Researcher: The target is sulfur reduction protein DsrE from Heliomicrobium: MRDFPAFLVTLSFDKSDENRVTVAFTFAVEALKKGHTAGLVLLIEGVRVAEQGHVDTIDIGAPFRPVKELLDEFLALGGKLYICAACLHHNHVENLMPEAIVITGPDIVDFYMNAKSVAQFN

The starting antibody Fv, with heavy (HC) and light (LC) chains each numbered sequentially, is: VH: QVQLVQSGAEVKKPGSSVKVSCKVSGGTFRLYVINWVRQAPGQGLEWMGRIVVVSGDTNYAQKFQGRVTITADESTSTAYMELSSLRSEDTAVYYCARTFQGLGMDIWGQGTMVTVSS VL: DIQMTQSPSSLSASVGDRVTITCQASQDIGSGLNWYQHKPGKAPNLLISDASKLQTGVPSRFSGSGSGTHFTFTISSLQPEDIATYYCQHYKAGLISTFGQGTKLEIK

Predicted structure:
């Protein structure tokens, strides 16, 4: 049986919209802190967020936390970072962080259909 | 290979405090959650609290709230647990243990015996 | 804090027997439950995380199942080296954790 996060976040932006990246991870971390399971699915250009070092410079300022800190906390608390395989190849991302879980279009639909709540940052 | 090494055994008087250290070698300390678990003689395991290293966020079991403080120092890759207002029933082996990626405590320190006696 | 109730509190079985230990949570914890083996003089050893995920290097005779409030830990064929106390643990990353009281397993 596949594990399905109860709180699903989707993100289709990278440095192109640092606000959306920041808020997406903020919600995902907060869900984990409240005791929910959480997954964050990277789509389209958002797949670059999983490139090593890519988010290290994303810091939109107080009261928000730097994305690197949010990502590290998300992972430390057991957040699952999913990467759309087709989007990954289309955007030629090669230096993928080891924590990223590559998934397919059918997998993503299964995550949507089994989540209790979805927050889309598209 | 990740390893957790704890400070040595301590003998303390009632009413004092103890601070146990847990140094992490190997791996990436900032990505870990460091838990503290104790076992008094003849008793089961008791979870005391934990710290999320990167954020400094802590949670404590209600029994220890107000007496326990858990901290982490990224520069030395060391976590600390301080227990104050010690009583004889605090005599136990204290363990630190890592969780990573929301899983169980898969790597443990060797344990630190703390004896509280008059 | 969530209460975790294990049963039985102690158990005696023969080599080769199927051993079953149960754990009940005071509220729904999803799959947020771990199983540990603890032998005197040693640190606890994580066997199963997230109700059913066997840890690397743990023999396949160990298994776990369940979700919600009822969980089962099974040793399919008891071996002499399995003498230990076994603990369930509620664990969700953002919450306070709790161990069960433990089950002492002995071999006849």
């Amino acid at each position: 049986m596949r594990d399905f996060p109860a709180f699903l976040v989707t993100l289709s932006f990278d440095k192109s919209d640092e606000n959306r990246v920041t808020v997406a991870f903020t919600f995902a971390v907060e869900a984990l802190k409240k005791g929910h399971t959480a997954g964050l699915v990277l789509l389209i250009e958002g797949v670059r967020v999983a490139e090593q070092g890519h988010v290290d410079t994303i810091d939109i300022g107080a009261p928000f936390r730097p994305v690197k800190e949010l990502l590290d906390e998300f992972l430390a608390l057991g957040g699952k970072l999913y990467i759309c395989a087709a989007c990954l190849h289309h955007n030629h991302v090669e230096n993928l962080m080891p924590e990223a879980i590559v998934i397919t279009g059918p997998d993503i639909v299964d995550f949507y259909m089994n989540a209790k709540s979805v927050a889309q940052f598209n | 290979q990740v390893q957790l090494v704890q400070s040595g055994a301590e003998v303390k008087k009632p009413g004092s405090s103890v601070k146990v250290s847990c140094k992490v070698s190997g791996g990436t300390f900032r990505l870990y959650v460091i838990n503290w678990v104790r076992q008094a003689p003849g008793q089961g395991l008791e979870w005391m609290g934990r710290i999320v290293v990167v954020s400094g966020d802590t949670n404590y079991a209600q029994k220890f709230q107000g007496r326990v403080t858990i901290t982490a120092d990224e520069s030395t890759s060391t976590a600390y647990m301080e227990l104050s207002s010690l009583r004889s029933e605090d005599t136990a082996v204290y363990y630190c243990a890592r969780t990573f990626q929301g899983l169980g405590m898969d790597i443990w320190g060797q344990g630190t015996m703390v004896t509280v006696s008059s | 804090d969530i209460q975790m109730t294990q049963s039985p509190s102690s158990l005696s079985a023969s080599v080769g027997d199927r051993v079953t230990i149960t754990c009940q949570a005071s509220q729904d914890i999803g799959s947020g439950l771990n199983w540990y083996q603890h032998k005197p003089g040693k640190a606890p050893n994580l066997l199963i995380s997230d109700a059913s995920k066997l840890q690397t290097g743990v023999p396949s005779r160990f298994s776990g199942s369940g979700s919600g409030t009822h969980f089962t830990f099974t040793i399919s064929s008891l071996q002499p080296e399995d003498i230990a106390t076994y603990y369930c643990q509620h664990y969700k990353a953002g919450l306070i954790s709790t161990f069960g009281q433990g089950t002492k397993l002995e071999i006849k």

Modeller: All structures and effects on binding discussed here are computed, not measured.

Researcher: What does HC R30K/S55K do?

Modeller: It is predicted to be very harmful. In the starting design, HC R30 forms a salt bridge with target D72, and HC S55 hydrogen-bonds to target E73. Lysines might seem suited to these acids, yet the candidate has no reliable pose.

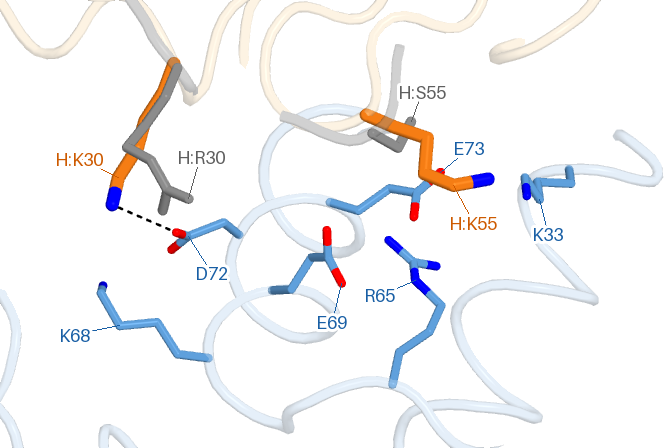
HC R30K/S55K is shown near target D72 and E73, with old side chains gray, new ones orange and target residues blue. Each close-up shows one of several predicted models, with close polar atoms joined by dashes; some don't hold up in repeat predictions, and the text doesn't count them.

Researcher: And smaller residues there, HC R30A/S55G?

Modeller: The predicted effect is strongly negative. Neither replacement can make the original side-chain bonds to target D72 and E73, which may explain why no dependable pose emerges.

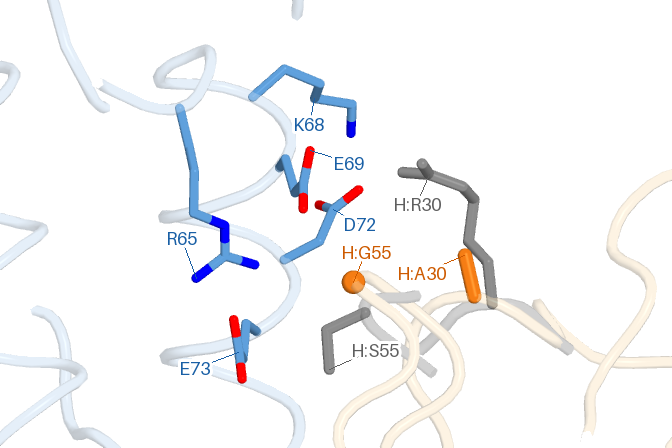
HC R30A/S55G is shown near target E69, D72 and E73.

Researcher: What about HC Q101R?

Modeller: This is predicted to be helpful and becomes the baseline. The CDR-H3 glutamine only grazes target L75, A76, G78, K80 and E99. Arginine packs against E99 and forms a salt bridge with it, probably thanks to its reach and positive charge. HC R101 and G102 also gain backbone hydrogen bonds to the backbone of target A76.

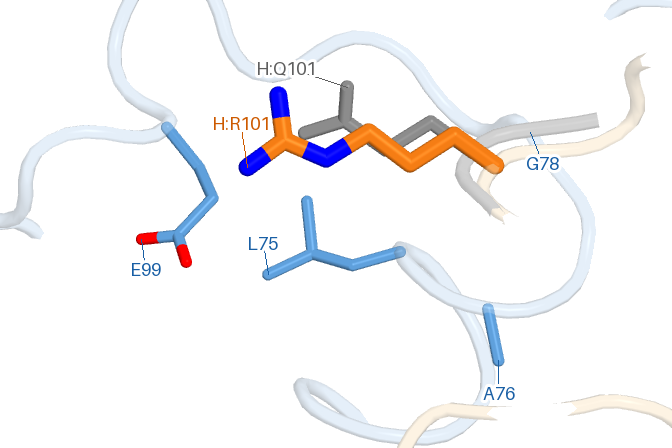
HC Q101R is shown with target L75, A76, G78 and E99.

Researcher: How does HC V33I with LC L95F fare?

Modeller: It is predicted to be very harmful. HC I33, like the valine, only brushes target A76 and L77, while LC F95 adds target K34 to leucine's contact with G35. Both backbone bonds to A76 disappear, as does a like-charge encounter between LC D50 and target D3. The added bulk may shift the fit.

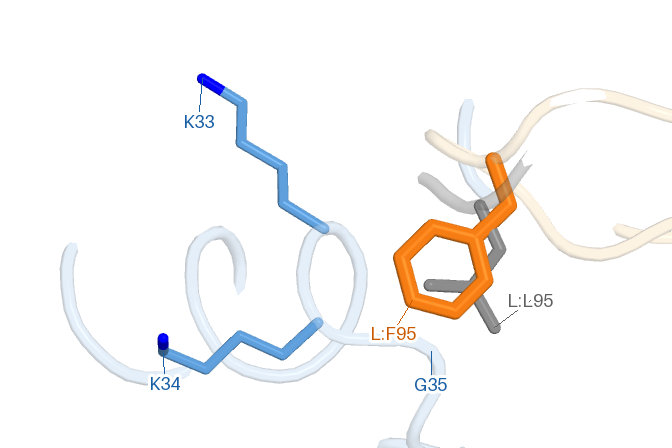
LC L95F is shown with target K33, K34 and G35.

Researcher: And HC L31A with LC K92R?

Modeller: The predicted effect is positive, so both join the baseline. HC position 31 trades packing against target D72 for a glancing contact with A76. LC R92 skims target G35 and T37, where lysine skims only G35. The backbone bonds to A76 are lost, along with HC V52's packing against target E73, so the contacts do not explain the gain.

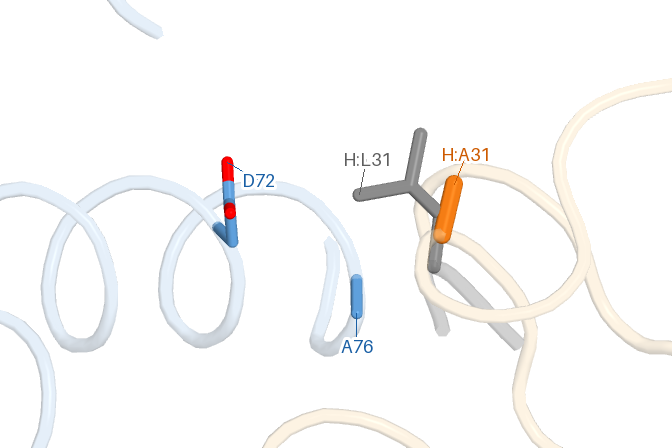
HC L31A is shown with target D72 and A76.

Researcher: What happens with HC R30I and LC D50T?

Modeller: The predicted effect is strongly negative, with no trustworthy pose. Threonine removes a negative charge near target D3, but isoleucine cannot keep the salt bridge to target D72. That loss may outweigh any relief from repulsion.

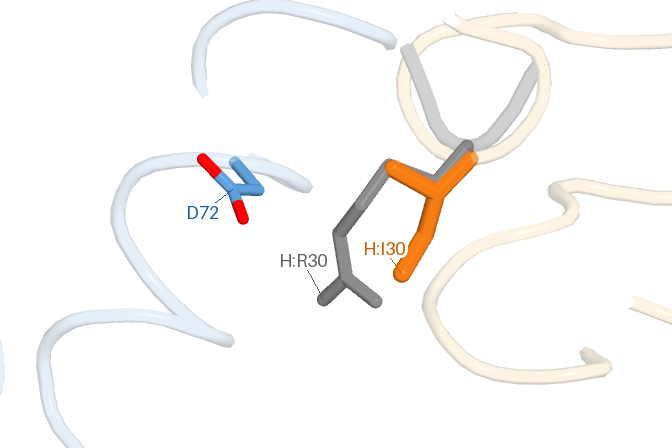
HC R30I is overlaid on the baseline pose beside target D72.

Researcher: What about LC L95Y/I96T?

Modeller: It is predicted to be harmless but no better, so the baseline stays. In CDR-L3, tyrosine packs against target K34 as well as leucine's partner G35, while position 96 has no lasting contact either way. HC V52 regains target E73, and HC D57 gains packing and a salt bridge with target K33, without any net benefit.

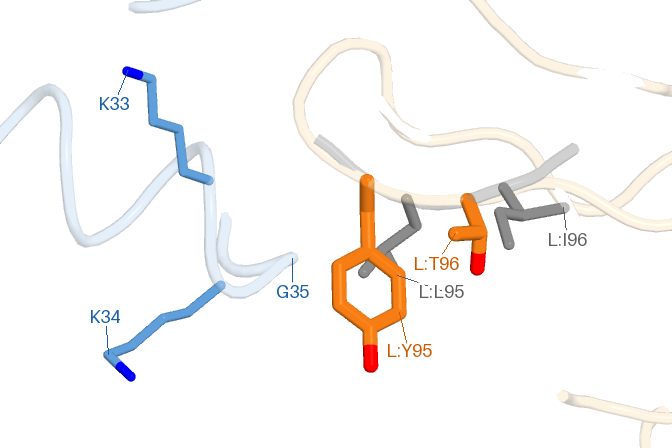
LC L95Y/I96T is shown with target K33, K34 and G35.

Researcher: And HC V52W/S55R?

Modeller: This candidate is predicted to be very harmful. In the baseline's CDR-H2, V52 lightly touches target E73, A76 and L77, while HC S55 packs against and hydrogen-bonds to E73. The candidate cannot be placed reliably, perhaps because two large side chains crowd that target helix.

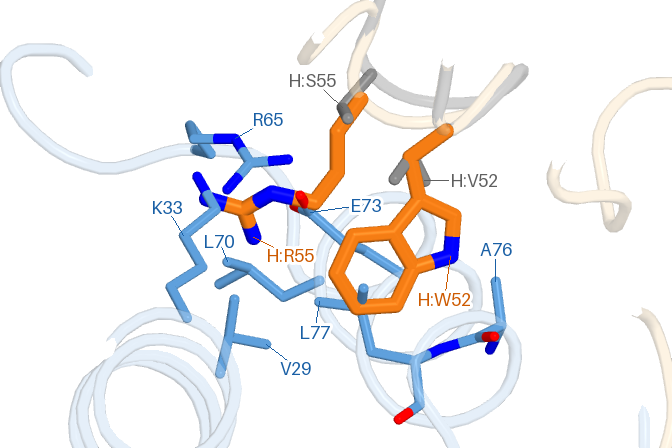
HC V52W/S55R is overlaid on the baseline pose near target E73, A76 and L77.

Researcher: How about HC M105L with LC L95Y?

Modeller: The pair is predicted to be helpful and is carried forward. Tyrosine again extends the packing from target G35 to K34, and the contacts of HC V52 with target E73 and HC D57 with target K33 reappear. Neither residue at HC position 105 touches the target steadily. LC L95Y/I96T gains the same contacts without benefit, so the accompanying mutations may matter indirectly, perhaps through loop shape.

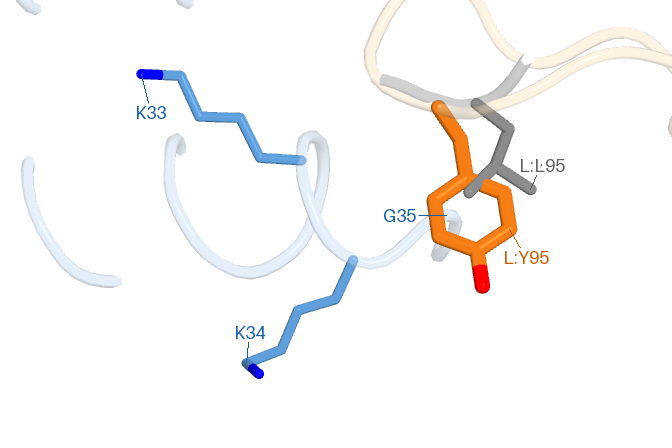
LC L95Y is shown with target K33, K34 and G35.

Researcher: What does HC S55K/R101M do?

Modeller: Its predicted effect is strongly negative, and the pose becomes uncertain. It replaces both the serine bonded to target E73 and the arginine lying against target L75 and E99. Uncharged methionine cannot form the E99 salt bridge, though either mutation could be responsible.

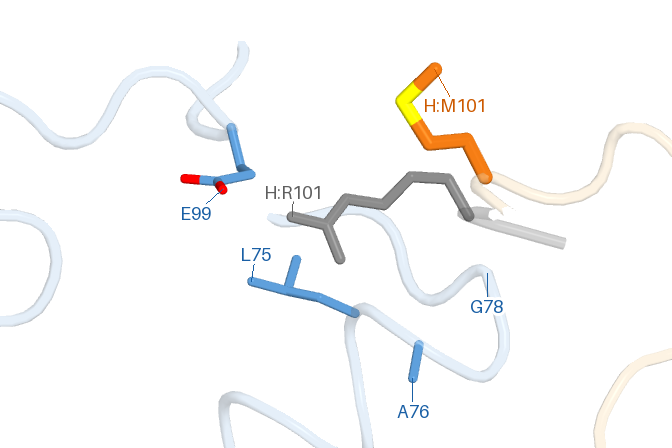
HC R101M is overlaid on the baseline pose near target L75 and E99.

Researcher: And HC V54L with LC R92E?

Modeller: That is predicted to be very harmful. HC position 54 still packs against target D72 and E73, and LC position 92 against target G35, so the contacts offer no explanation. Leucine's bulk or the charge reversal might be the cause.

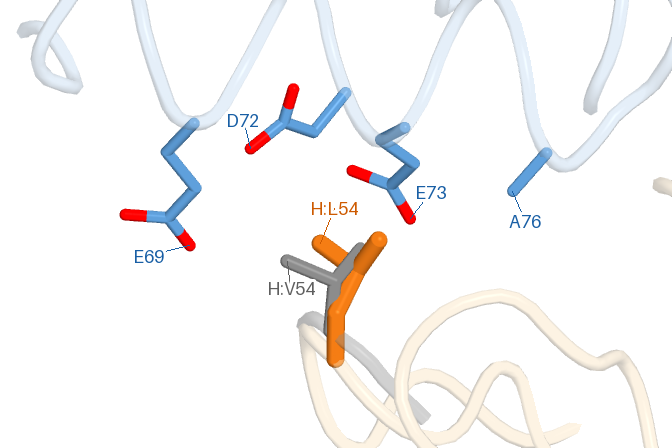
HC V54L is shown with target E69, D72, E73 and A76.

Researcher: What about LC A93M alone?

Modeller: The predicted effect is strongly negative. Methionine rests against target L77 as alanine does, but packing is lost between HC V52 and target E73, HC D57 and target K33, and LC Y95 and target K34. The longer side chain may wedge the surfaces apart.

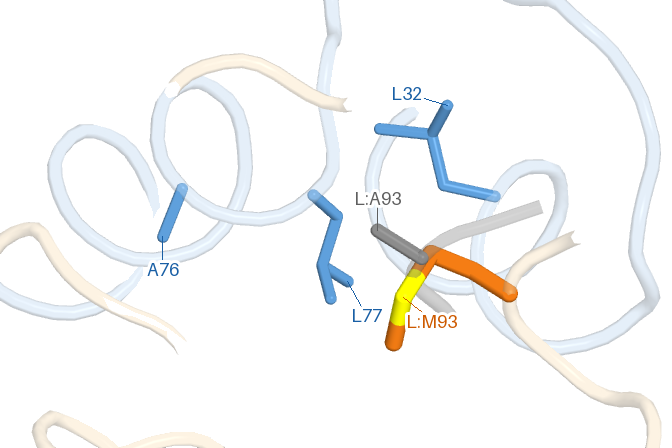
LC A93M is shown with target L32, A76 and L77.

Researcher: And HC G102L?

Modeller: It is predicted to be very harmful. Glycine only grazes target A76, L77 and G78, whereas leucine packs against G78. That contact does not explain the decline; CDR-H3 may need glycine's small size or backbone freedom.

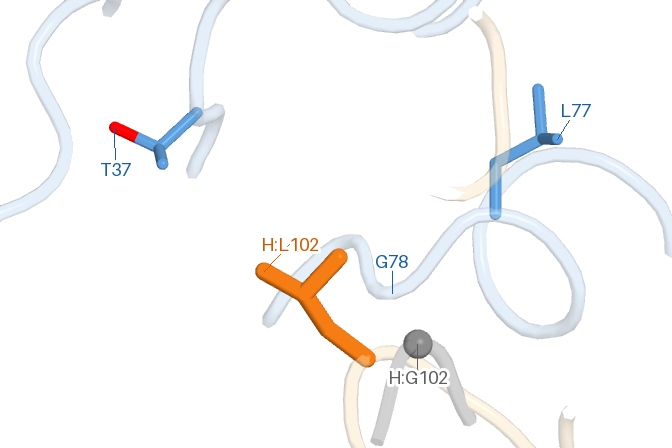
HC G102L is shown with target T37, L77 and G78.

Researcher: How does LC A51T/R92K fare?

Modeller: The predicted effect is negative. LC position 51 has no steady contact before or after. Lysine keeps arginine's packing against target G35 and adds a hydrogen bond to its backbone, so the contacts leave the result unexplained.

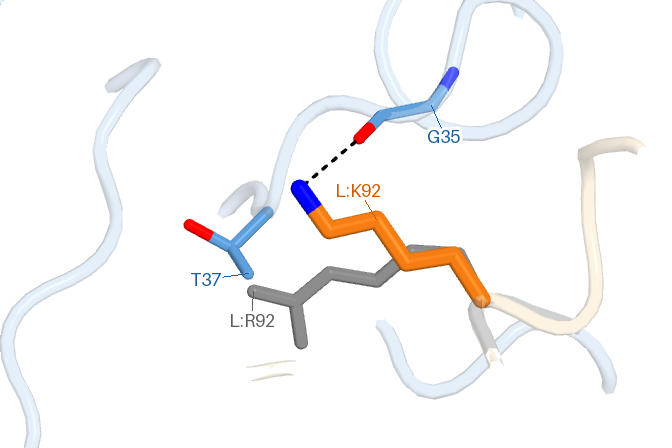
LC R92K is shown with target G35 and T37.

Researcher: What does HC V52Y do?

Modeller: It is predicted to be very harmful. Valine nestles against target E73 and L77, while tyrosine gives no reliable pose. This single mutation suggests there is little room for a larger side chain.

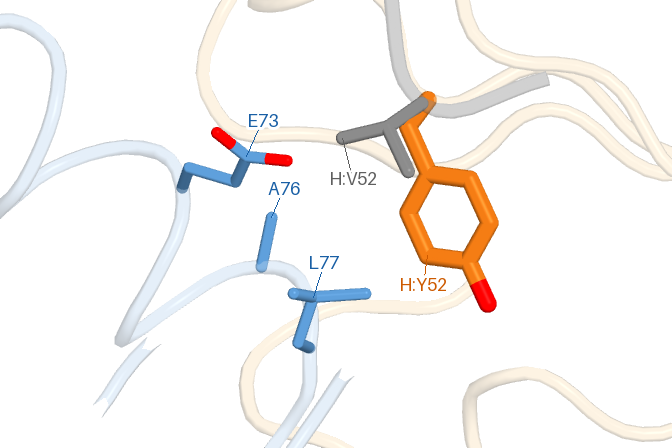
HC V52Y is shown with target E73, A76 and L77.

Researcher: And HC V52K with LC Y95G?

Modeller: The predicted effect is strongly negative, and the pose is unresolved. Lysine could complement target E73, but may be too long for valine's place beside target L77. Glycine also removes the ring that lies against target K34 and G35.

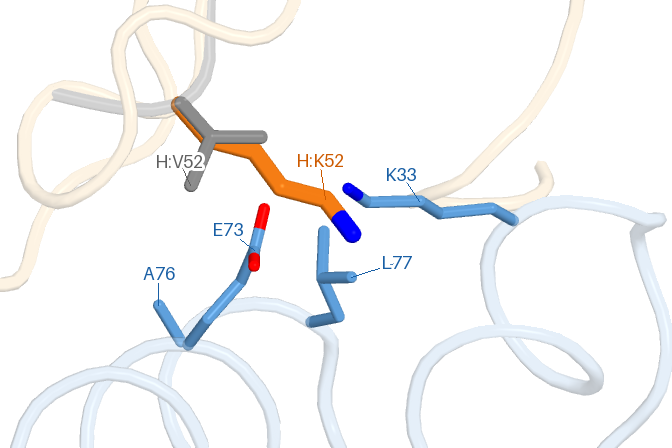
HC V52K is overlaid on the baseline pose near target E73 and L77.

Researcher: Which design is best overall, and what does this target want?

Modeller: The best carries HC L31A/Q101R/M105L and LC K92R/L95Y. It is predicted to be far better than the start, with a confidently modelled interface: VH: QVQLVQSGAEVKKPGSSVKVSCKVSGGTFRAYVINWVRQAPGQGLEWMGRIVVVSGDTNYAQKFQGRVTITADESTSTAYMELSSLRSEDTAVYYCARTFRGLGLDIWGQGTMVTVSS VL: DIQMTQSPSSLSASVGDRVTITCQASQDIGSGLNWYQHKPGKAPNLLISDASKLQTGVPSRFSGSGSGTHFTFTISSLQPEDIATYYCQHYRAGYISTFGQGTKLEIK

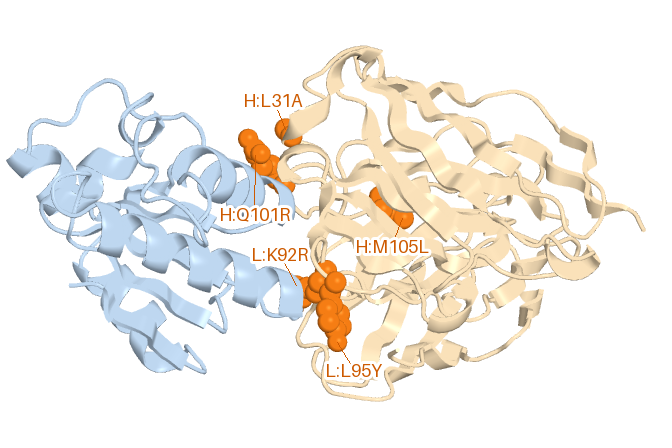
The final complex is shown with the target pale blue, the binder pale orange and side chains differing from the start as orange spheres.

The predictions favor arginines facing the target's acids: HC R101 at E99, supported by a single mutation, and HC R30 at D72, replaced only in paired changes. Along the target helix bearing D72, E73 and L77, they favor compact residues: valines at HC 52 and 54, a hydrogen-bonding serine at HC 55 and alanine at LC 93, with glycine nearby at HC 102.

LC R92 and Y95 cover target G35, with the tyrosine also reaching K34, although their benefits appear only alongside HC A31 and L105, respectively. Salt bridges from HC D57 to target K33 and LC K53 to target D3 complete the modelled interface.

The predictions disfavor added bulk at HC 52, HC 102 and LC 93, and every tested combination that replaces HC R30, S55 or R101. Preserving this close fit appears to matter more than adding contacts.